# Design review: a nanobody against a Zn-ribbon motif protein

Target, Zn-ribbon motif protein: MKWKEMAKPNKKGPIKTIMIFCAKCRAPLYKYRKGGKGALVKCFVERIVEDHTNKQCECPNCQSTFARETLIRGTPAYKMIGGKVMAK

Starting nanobody, numbered sequentially along the chain: QWQLVESGGGLVQAGGSLRLSCTASGFVDNVHYSGWYRQTAGNEREWVAFINSPGTAYYADSVKGRFTISRDNAKNTVYLQMNSLKPEDTAVYYCATVARKRGIVNKYWGQGTPVTVSS

This is the structural model for those sequences.
């Protein structure tokens, strides 16, 4: 197996792995490698480690839309909708 | 055993066209996005185009209107149709896919296919 993995967008501060949950029903959404400090505003798609969703940007349990697709400096990301997710 | 193989690169005169293909071998549960990057010597890879799971395409400003990304899910293949090529499009083109298999997400890269656009 040959593949190359490239993390481009953010190398500031230590990367830590967090779990992201639906704020409404607390279903797990993503296991995510978060760079830097501060609130979770966005997820770079390439930093998602585990994906518990069925349909893109929708909670698998309650179908609440929790994010919108976007590009940040040319990198695919899911921009979190305020109040729809919580992280721990 | 999941691999991406690019093909379709080559030498073409300015104003010409090429179609790049990126074929995946193996199976994944879900593809978040597939896309193309390009790289010139001494520079970082720059993104060119992406296509997400629902089929929405995104393009860098430098290629918008000239390049078209598309996908054939039956063949596990992503295409980049490059029209009205310019010498500044000369680069090694890489495909990449971010996909889920059994809940785990990975980013996969192809080996690259060179494109040279002569004036």
């Amino acid at each position: 197996m040959k593949w190359k993995e490239m993390a481009k967008p953010n190398k500031k501060g230590p990367i830590k792995t967090i779990m992201i949950f639906c704020a409404k029903c607390r279903a797990p959404l993503y296991k995510y490698r978060k760079g830097g400090k501060g609130a979770l505003v966005k997820c770079f798609v390439e930093r998602i480690v585990e994906d518990h969703t069925n349909k893109q940007c929708e909670c698998p349990n309650c179908q609440s839309t929790f994010a919108r697709e976007t590009l940040i400096r040319g990198t695919p990301a899911y921009k979190m909708i305020g109040g729809k997710v919580m992280a721990k | 055993q999941w691999q991406l193989v690019e093909s379709g690169g080559g030498l073409v005169q300015a104003g010409g066209s090429l179609r790049l293909s990126c074929t995946a071998s193996g199976f994944v549960d879900n593809v978040h996005y597939s896309g193309w990057y390009r790289q010139t010597a001494g520079n970082e890879r720059e993104w060119v185009a992406f296509i997400n799971s629902p089929g929405t395409a995104y393009y860098a400003d430098s290629v918008k209107g000239r390049f078209t990304i598309s996908r054939d899910n039956a063949k596990n293949t992503v295409y980049l149709q490059m029209n009205s090529l310019k010498p500044e499009d000369t680069a090694v083109y890489y495909c990449a896919t971010v996909a889920r298999k059994r809940g785990i997400v990975n980013k996969y890269w192809g080996q690259g296919t060179p494109v040279t656009v002569s004036s």

All structures and outcomes here are computed, and none rests on measurement.

## Round 1: K107Q

K107Q is assessed against the starting design, the first reference. Predicted verdict: a large loss. Binder Lys107, in CDR3, forms a salt bridge with target Glu46, and with glutamine the nanobody has no reliable placement. Glutamine is polar but uncharged, so the missing positive charge is the likely cause.

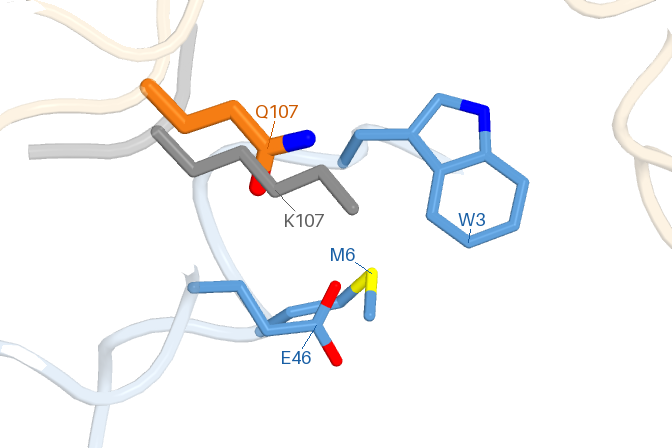
K107Q beside target Trp3, Met6 and Glu46, with the old side chain gray, the new one orange and target residues blue. These views use one predicted model apiece and draw its polar contacts as dashes; the text goes by what most predictions agree on, which may be fewer bonds.

## Round 2: Y33F+V105Y

A quick pass on Y33F+V105Y suggests severe harm to predicted binding. In the reference, CDR1 Tyr33 rests against target Val45 and Pro76. CDR3 Val105 contacts target Ile48, Val49 and Asp51, pairing its backbone with Val49. The variant's position is uncertain, and a lost hydroxyl, a bulky ring beside the target strand, or both could be responsible.

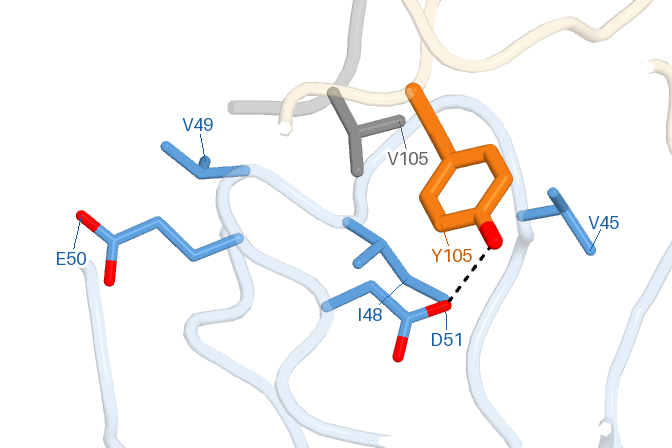
V105Y with target Val45, Ile48, Val49, Glu50 and Asp51.

## Round 3: K107V

Introduced into the binder, K107V gives a predicted affinity that is badly compromised. Valine cannot replace the salt bridge to target Glu46, and no convincing complex emerges. Polar and hydrophobic replacements both fare poorly, which strengthens the case for a positive charge here.

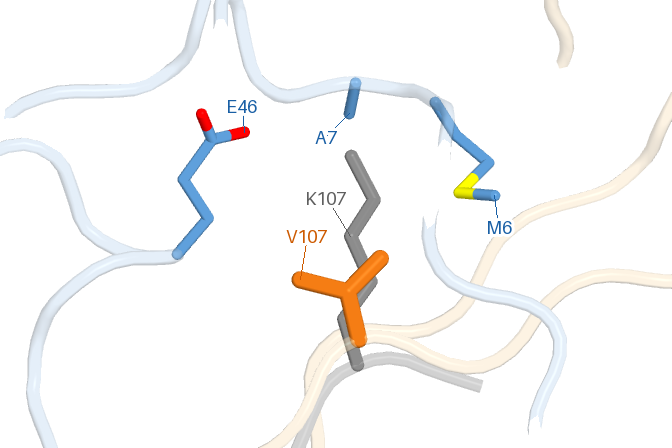
K107V with target Met6, Ala7 and Glu46.

## Round 4: I104E

The binder is altered by I104E, and its modelled grip loosens. CDR3 Ile104 lies against target Glu50, whereas the variant has no dependable binding geometry. Placing one carboxylate beside another plausibly causes repulsion.

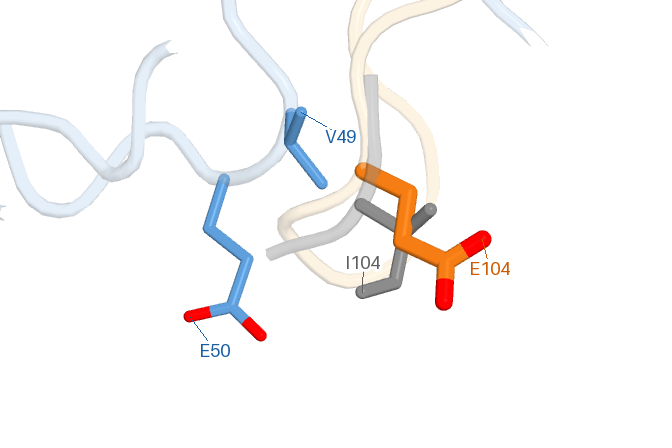
I104E with target Val49 and Glu50.

## Round 5: Y33R+G103K

Y33R+G103K is assessed. Predicted verdict: a loss. Binder Tyr33 gives up the ring that meets target Val45 and Pro76, while CDR3 Gly103, whose backbone bonds to that of target Asp51, acquires a long charged side chain. The complex is too uncertain to show which mutation does the harm.

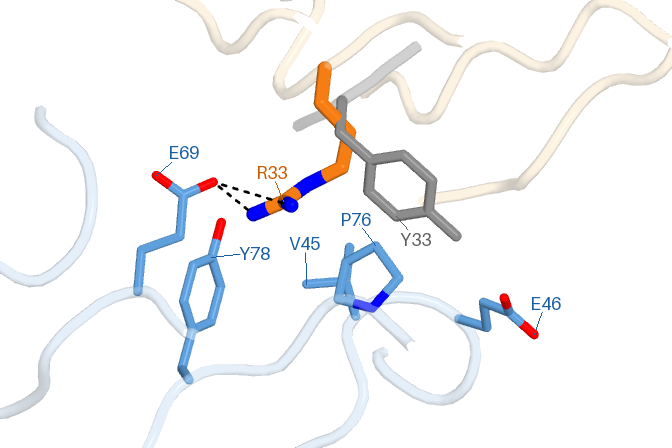
Y33R with target Val45, Glu46, Glu69, Pro76 and Tyr78.

## Round 6: N30R

A quick pass on N30R suggests that it helps predicted binding. CDR1 Asn30 only grazes target Asp51. Arginine forms a salt bridge with it and hydrogen bonds to target Thr53 and the backbone of Thr53 and Asn54. Its reach and charge appear to suit this acidic strand residue and the adjoining loop. N30R joins the reference.

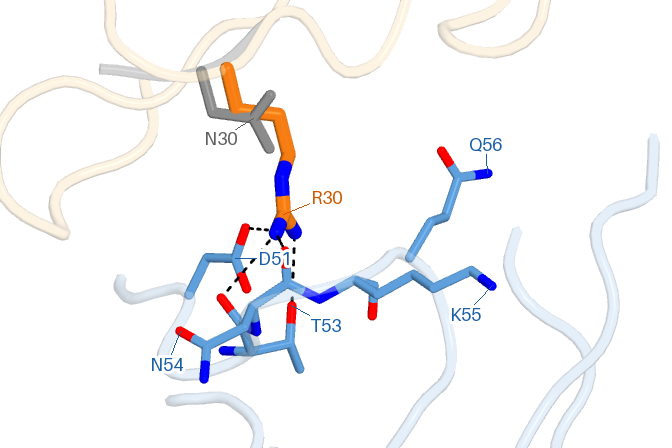
N30R with target Asp51, Thr53, Asn54, Lys55 and Gln56.

## Round 7: R100W

Introducing R100W sharply reduces the expected affinity. CDR3 Arg100 lies along target Asp51, forms a salt bridge with it, and hydrogen bonds to the target backbone at Asp51 and Thr53. Tryptophan leaves the nanobody without a clear placement, probably because a neutral, rigid ring cannot reproduce that polar network.

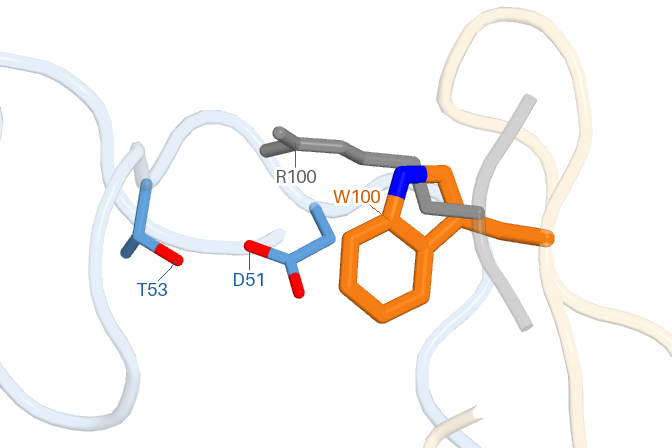
R100W with target Asp51 and Thr53.

## Round 8: R30L

R30L alters the binder, and its predicted hold weakens. Leucine scarcely reaches target Asp51 and makes none of the arginine's salt bridge or hydrogen bonds. Binder framework Arg45 also loses contact with target Met6. As with asparagine, a shorter, uncharged side chain seems to leave this polar patch unused.

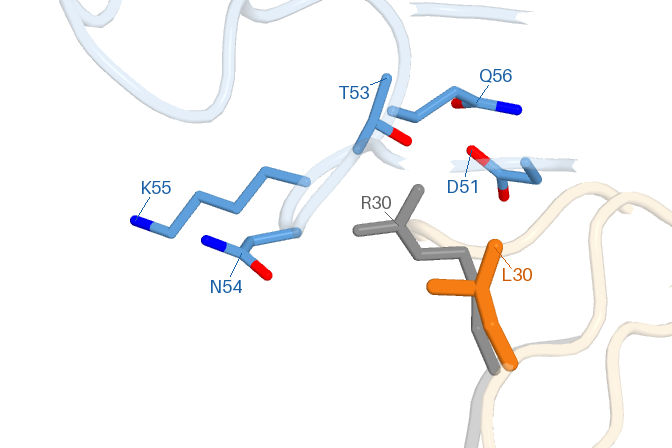
R30L with target Asp51, Thr53, Asn54, Lys55 and Gln56.

## Round 9: P54S

For P54S, the computed verdict is a gain. CDR2 Pro54 merely brushes target Gln56, while serine hydrogen bonds to target Glu69. Neighbouring binder Ser53 gains bonds to both, although binder Arg45 loses its contact with target Met6. Serine supplies a donor that proline lacks, and may also let the loop settle closer. P54S is carried forward with N30R.

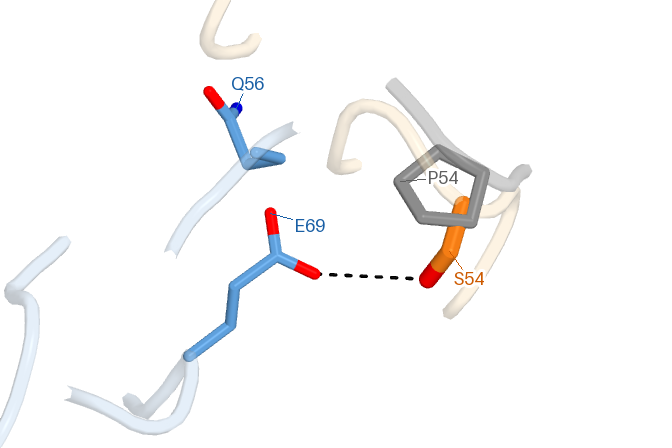
P54S with target Gln56 and Glu69.

## Round 10: V98M

On a quick pass, V98M seems to hurt predicted binding. Both side chains at this CDR3 position touch the helical target residues Val45 and Glu46, and binder Ser53 even adds a backbone hydrogen bond to target Glu69. The contacts do not explain the loss. Valine stays.

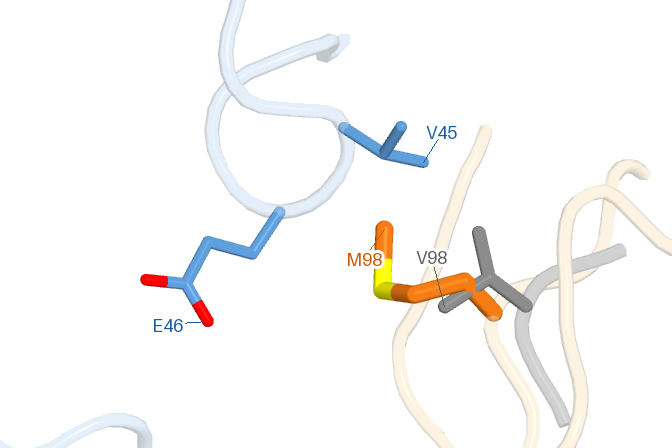
V98M with target Val45 and Glu46.

## Round 11: Y33R

Introduced alone, Y33R leaves the predicted affinity greatly compromised. Binder Tyr33 covers target Val45 and Pro76, and with arginine no trustworthy arrangement is found. That nonpolar surface probably prefers a ring to a charge. Y33R could thus account for round 5, although that loss is smaller and relative to a different reference.

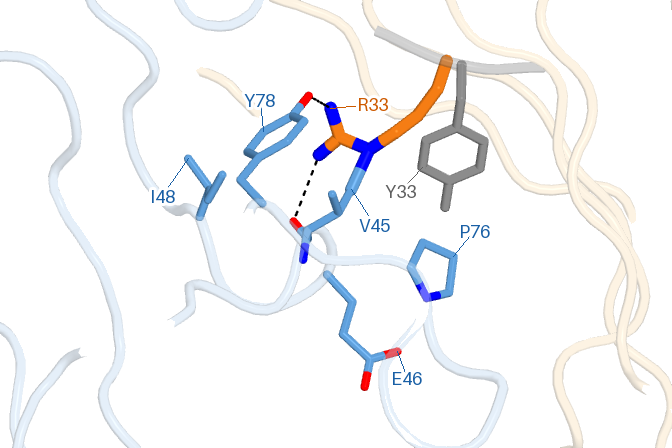
Y33R with target Val45, Glu46, Ile48, Pro76 and Tyr78.

## Round 12: N52W+Y58I

The binder is altered by N52W+Y58I, and its modelled grip tightens. In CDR2, Asn52 touches and hydrogen bonds to target Glu69. Tryptophan trades that bond for packing across target Val45, Glu69, Pro76 and Tyr78, a largely nonpolar surface that plausibly suits a broad ring. Binder Ile58 meets target Leu71, as tyrosine does.

The nanobody also shifts: its Phe50 reaches target Gly74, while its Arg30 and Ser53 lose their respective bonds to the target's Asn54 backbone and Glu69. This round alone cannot divide the credit. Both mutations enter the reference.

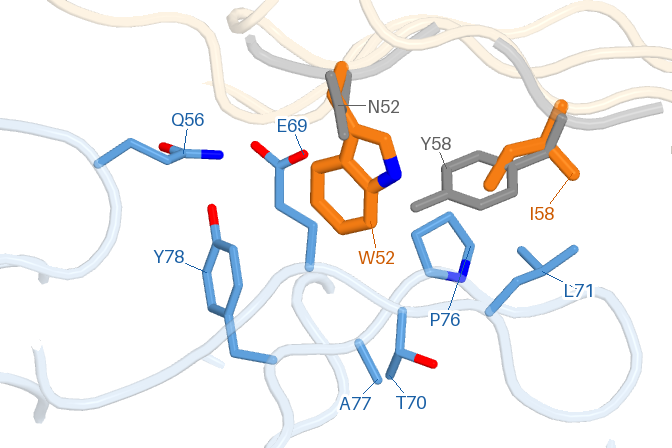
N52W+Y58I with target Glu69, Leu71, Pro76, Tyr78 and their neighbours.

## Round 13: I58Y

I58Y is assessed. Predicted verdict: neutral. Either side chain sits against target Leu71. Since restoring tyrosine changes little, the gain in round 12 appears to come from binder Trp52. The reference keeps Ile58.

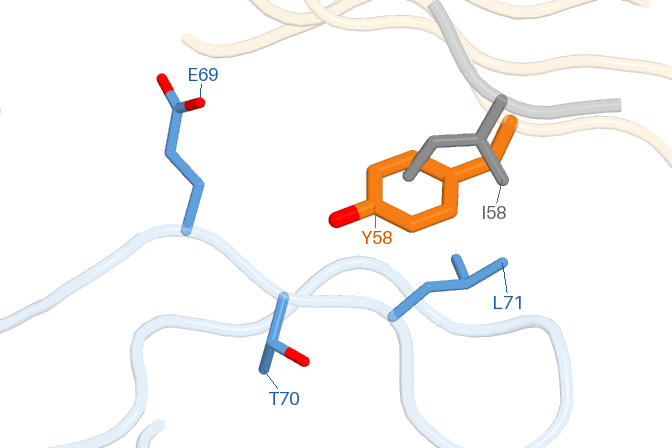
I58Y with target Glu69, Thr70 and Leu71.

## Round 14: R30H+W52R

A quick look at R30H+W52R points to much weaker predicted binding. Binder His30 touches and bonds to target Gln56 but lacks the arginine's links to target Asp51 and Thr53. Binder Arg52 still meets target Glu69 and Pro76 and bonds to the backbone of Thr70 and Ala77, but no longer covers Val45 and Tyr78.

Elsewhere, binder Ser53 regains its bond to target Glu69. Binder Trp47 and Val98 lose contact with target Leu71 and Glu46 respectively, and binder Arg100 loses its bond to the Asp51 backbone. The new hydrogen bonds apparently cannot repay the lost packing and salt bridge, though neither mutation can be blamed alone.

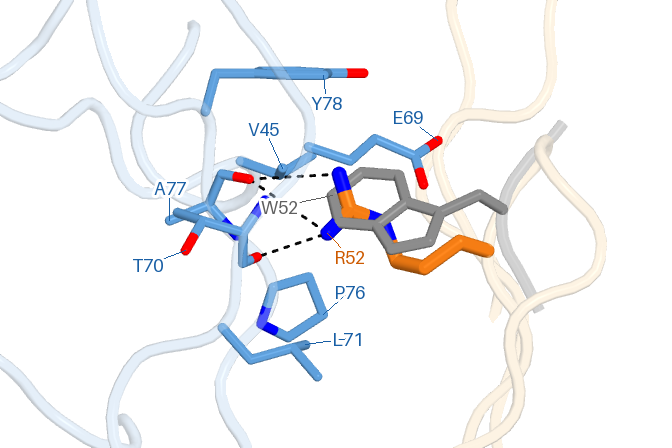
W52R with target Val45, Glu69, Thr70, Pro76, Ala77 and Tyr78.

## Round 15: G103R

With G103R introduced, the expected affinity is roughly conserved. Arginine keeps the backbone pairing with target Asp51 and adds contact with target His52, to no clear benefit. This position seems to work through its backbone and tolerate a long side chain, which further implicates Y33R in round 5. Glycine is retained.

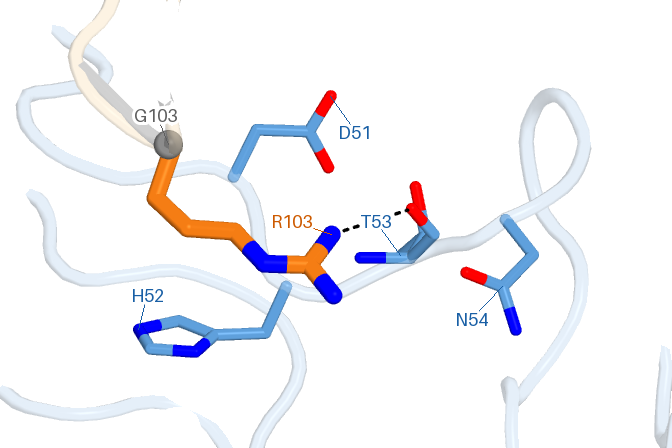
G103R with target Asp51, His52, Thr53 and Asn54.

## Round 16: A57T+I58Y

A57T+I58Y alters the binder, and its computed grip stays about as it was. Neither alanine nor threonine at CDR2 position 57 makes lasting contact with the target, and binder Tyr58 again lies on target Leu71. Binder Val98 loses contact with target Glu46 at little apparent cost. Neither mutation is adopted.

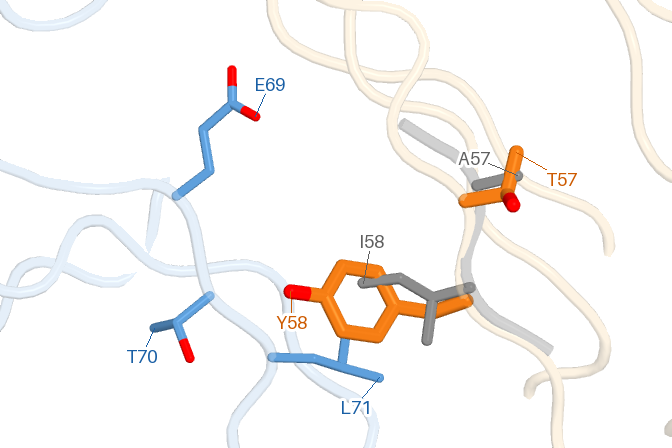
A57T+I58Y with target Glu69, Thr70 and Leu71.

## Round 17: F50S

For F50S, the predicted verdict is a large loss. CDR2 Phe50 spans target Leu71, Gly74 and Pro76, whereas serine only skims Pro76. Binder Arg30 also loses its bond to target Gln56. A small polar side chain probably leaves this hydrophobic patch uncovered.

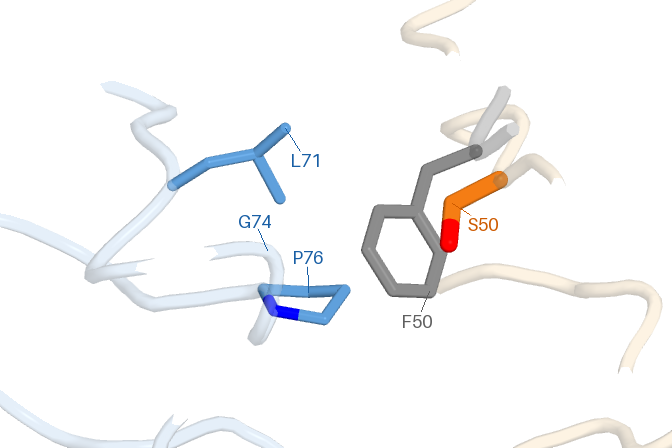
F50S with target Leu71, Gly74 and Pro76.

## The best design and what the target wants

The best design is the round 12 reference, N30R+N52W+P54S+Y58I. It has a confidently modelled interface and is predicted to bind far better than the start.

Its sequence: QWQLVESGGGLVQAGGSLRLSCTASGFVDRVHYSGWYRQTAGNEREWVAFIWSSGTAIYADSVKGRFTISRDNAKNTVYLQMNSLKPEDTAVYYCATVARKRGIVNKYWGQGTPVTVSS

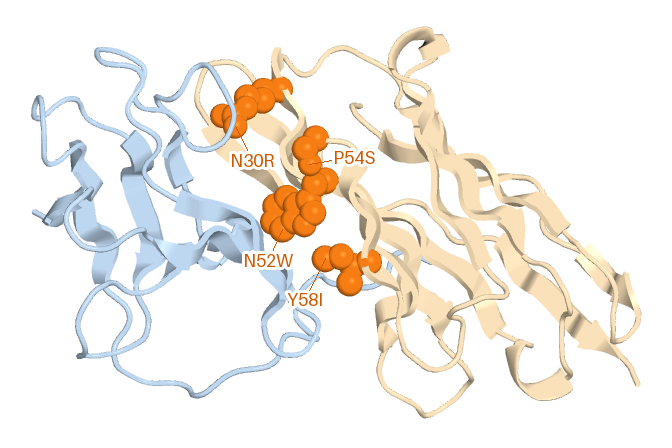
The whole final complex, with the target pale blue, the binder pale orange and side chains that differ from the start as orange spheres.

The predictions favor positive charge opposite the target's acids: binder Arg30 and Arg100 at Asp51, and binder Lys107 at Glu46. Near target Glu69, they favor a small hydrogen bond donor, serine, over proline at binder position 54. The best design also keeps the backbone pairing of its Gly103 and Val105 with the target strand at Asp51 and Val49.

Over the target surface formed by Val45, Leu71, Pro76 and Tyr78, the predictions favor aromatic binder side chains: Tyr33, Phe50 and Trp52. Binder His32 and Trp47 also lie there but are untested. There is latitude at binder position 58, which accepts isoleucine or tyrosine, and at positions 57 and 103.

The predictions argue against removing the binder's salt-bridging charges, placing an acid at position 104, lengthening Val98 to methionine, or trading the central rings for charged or small polar side chains.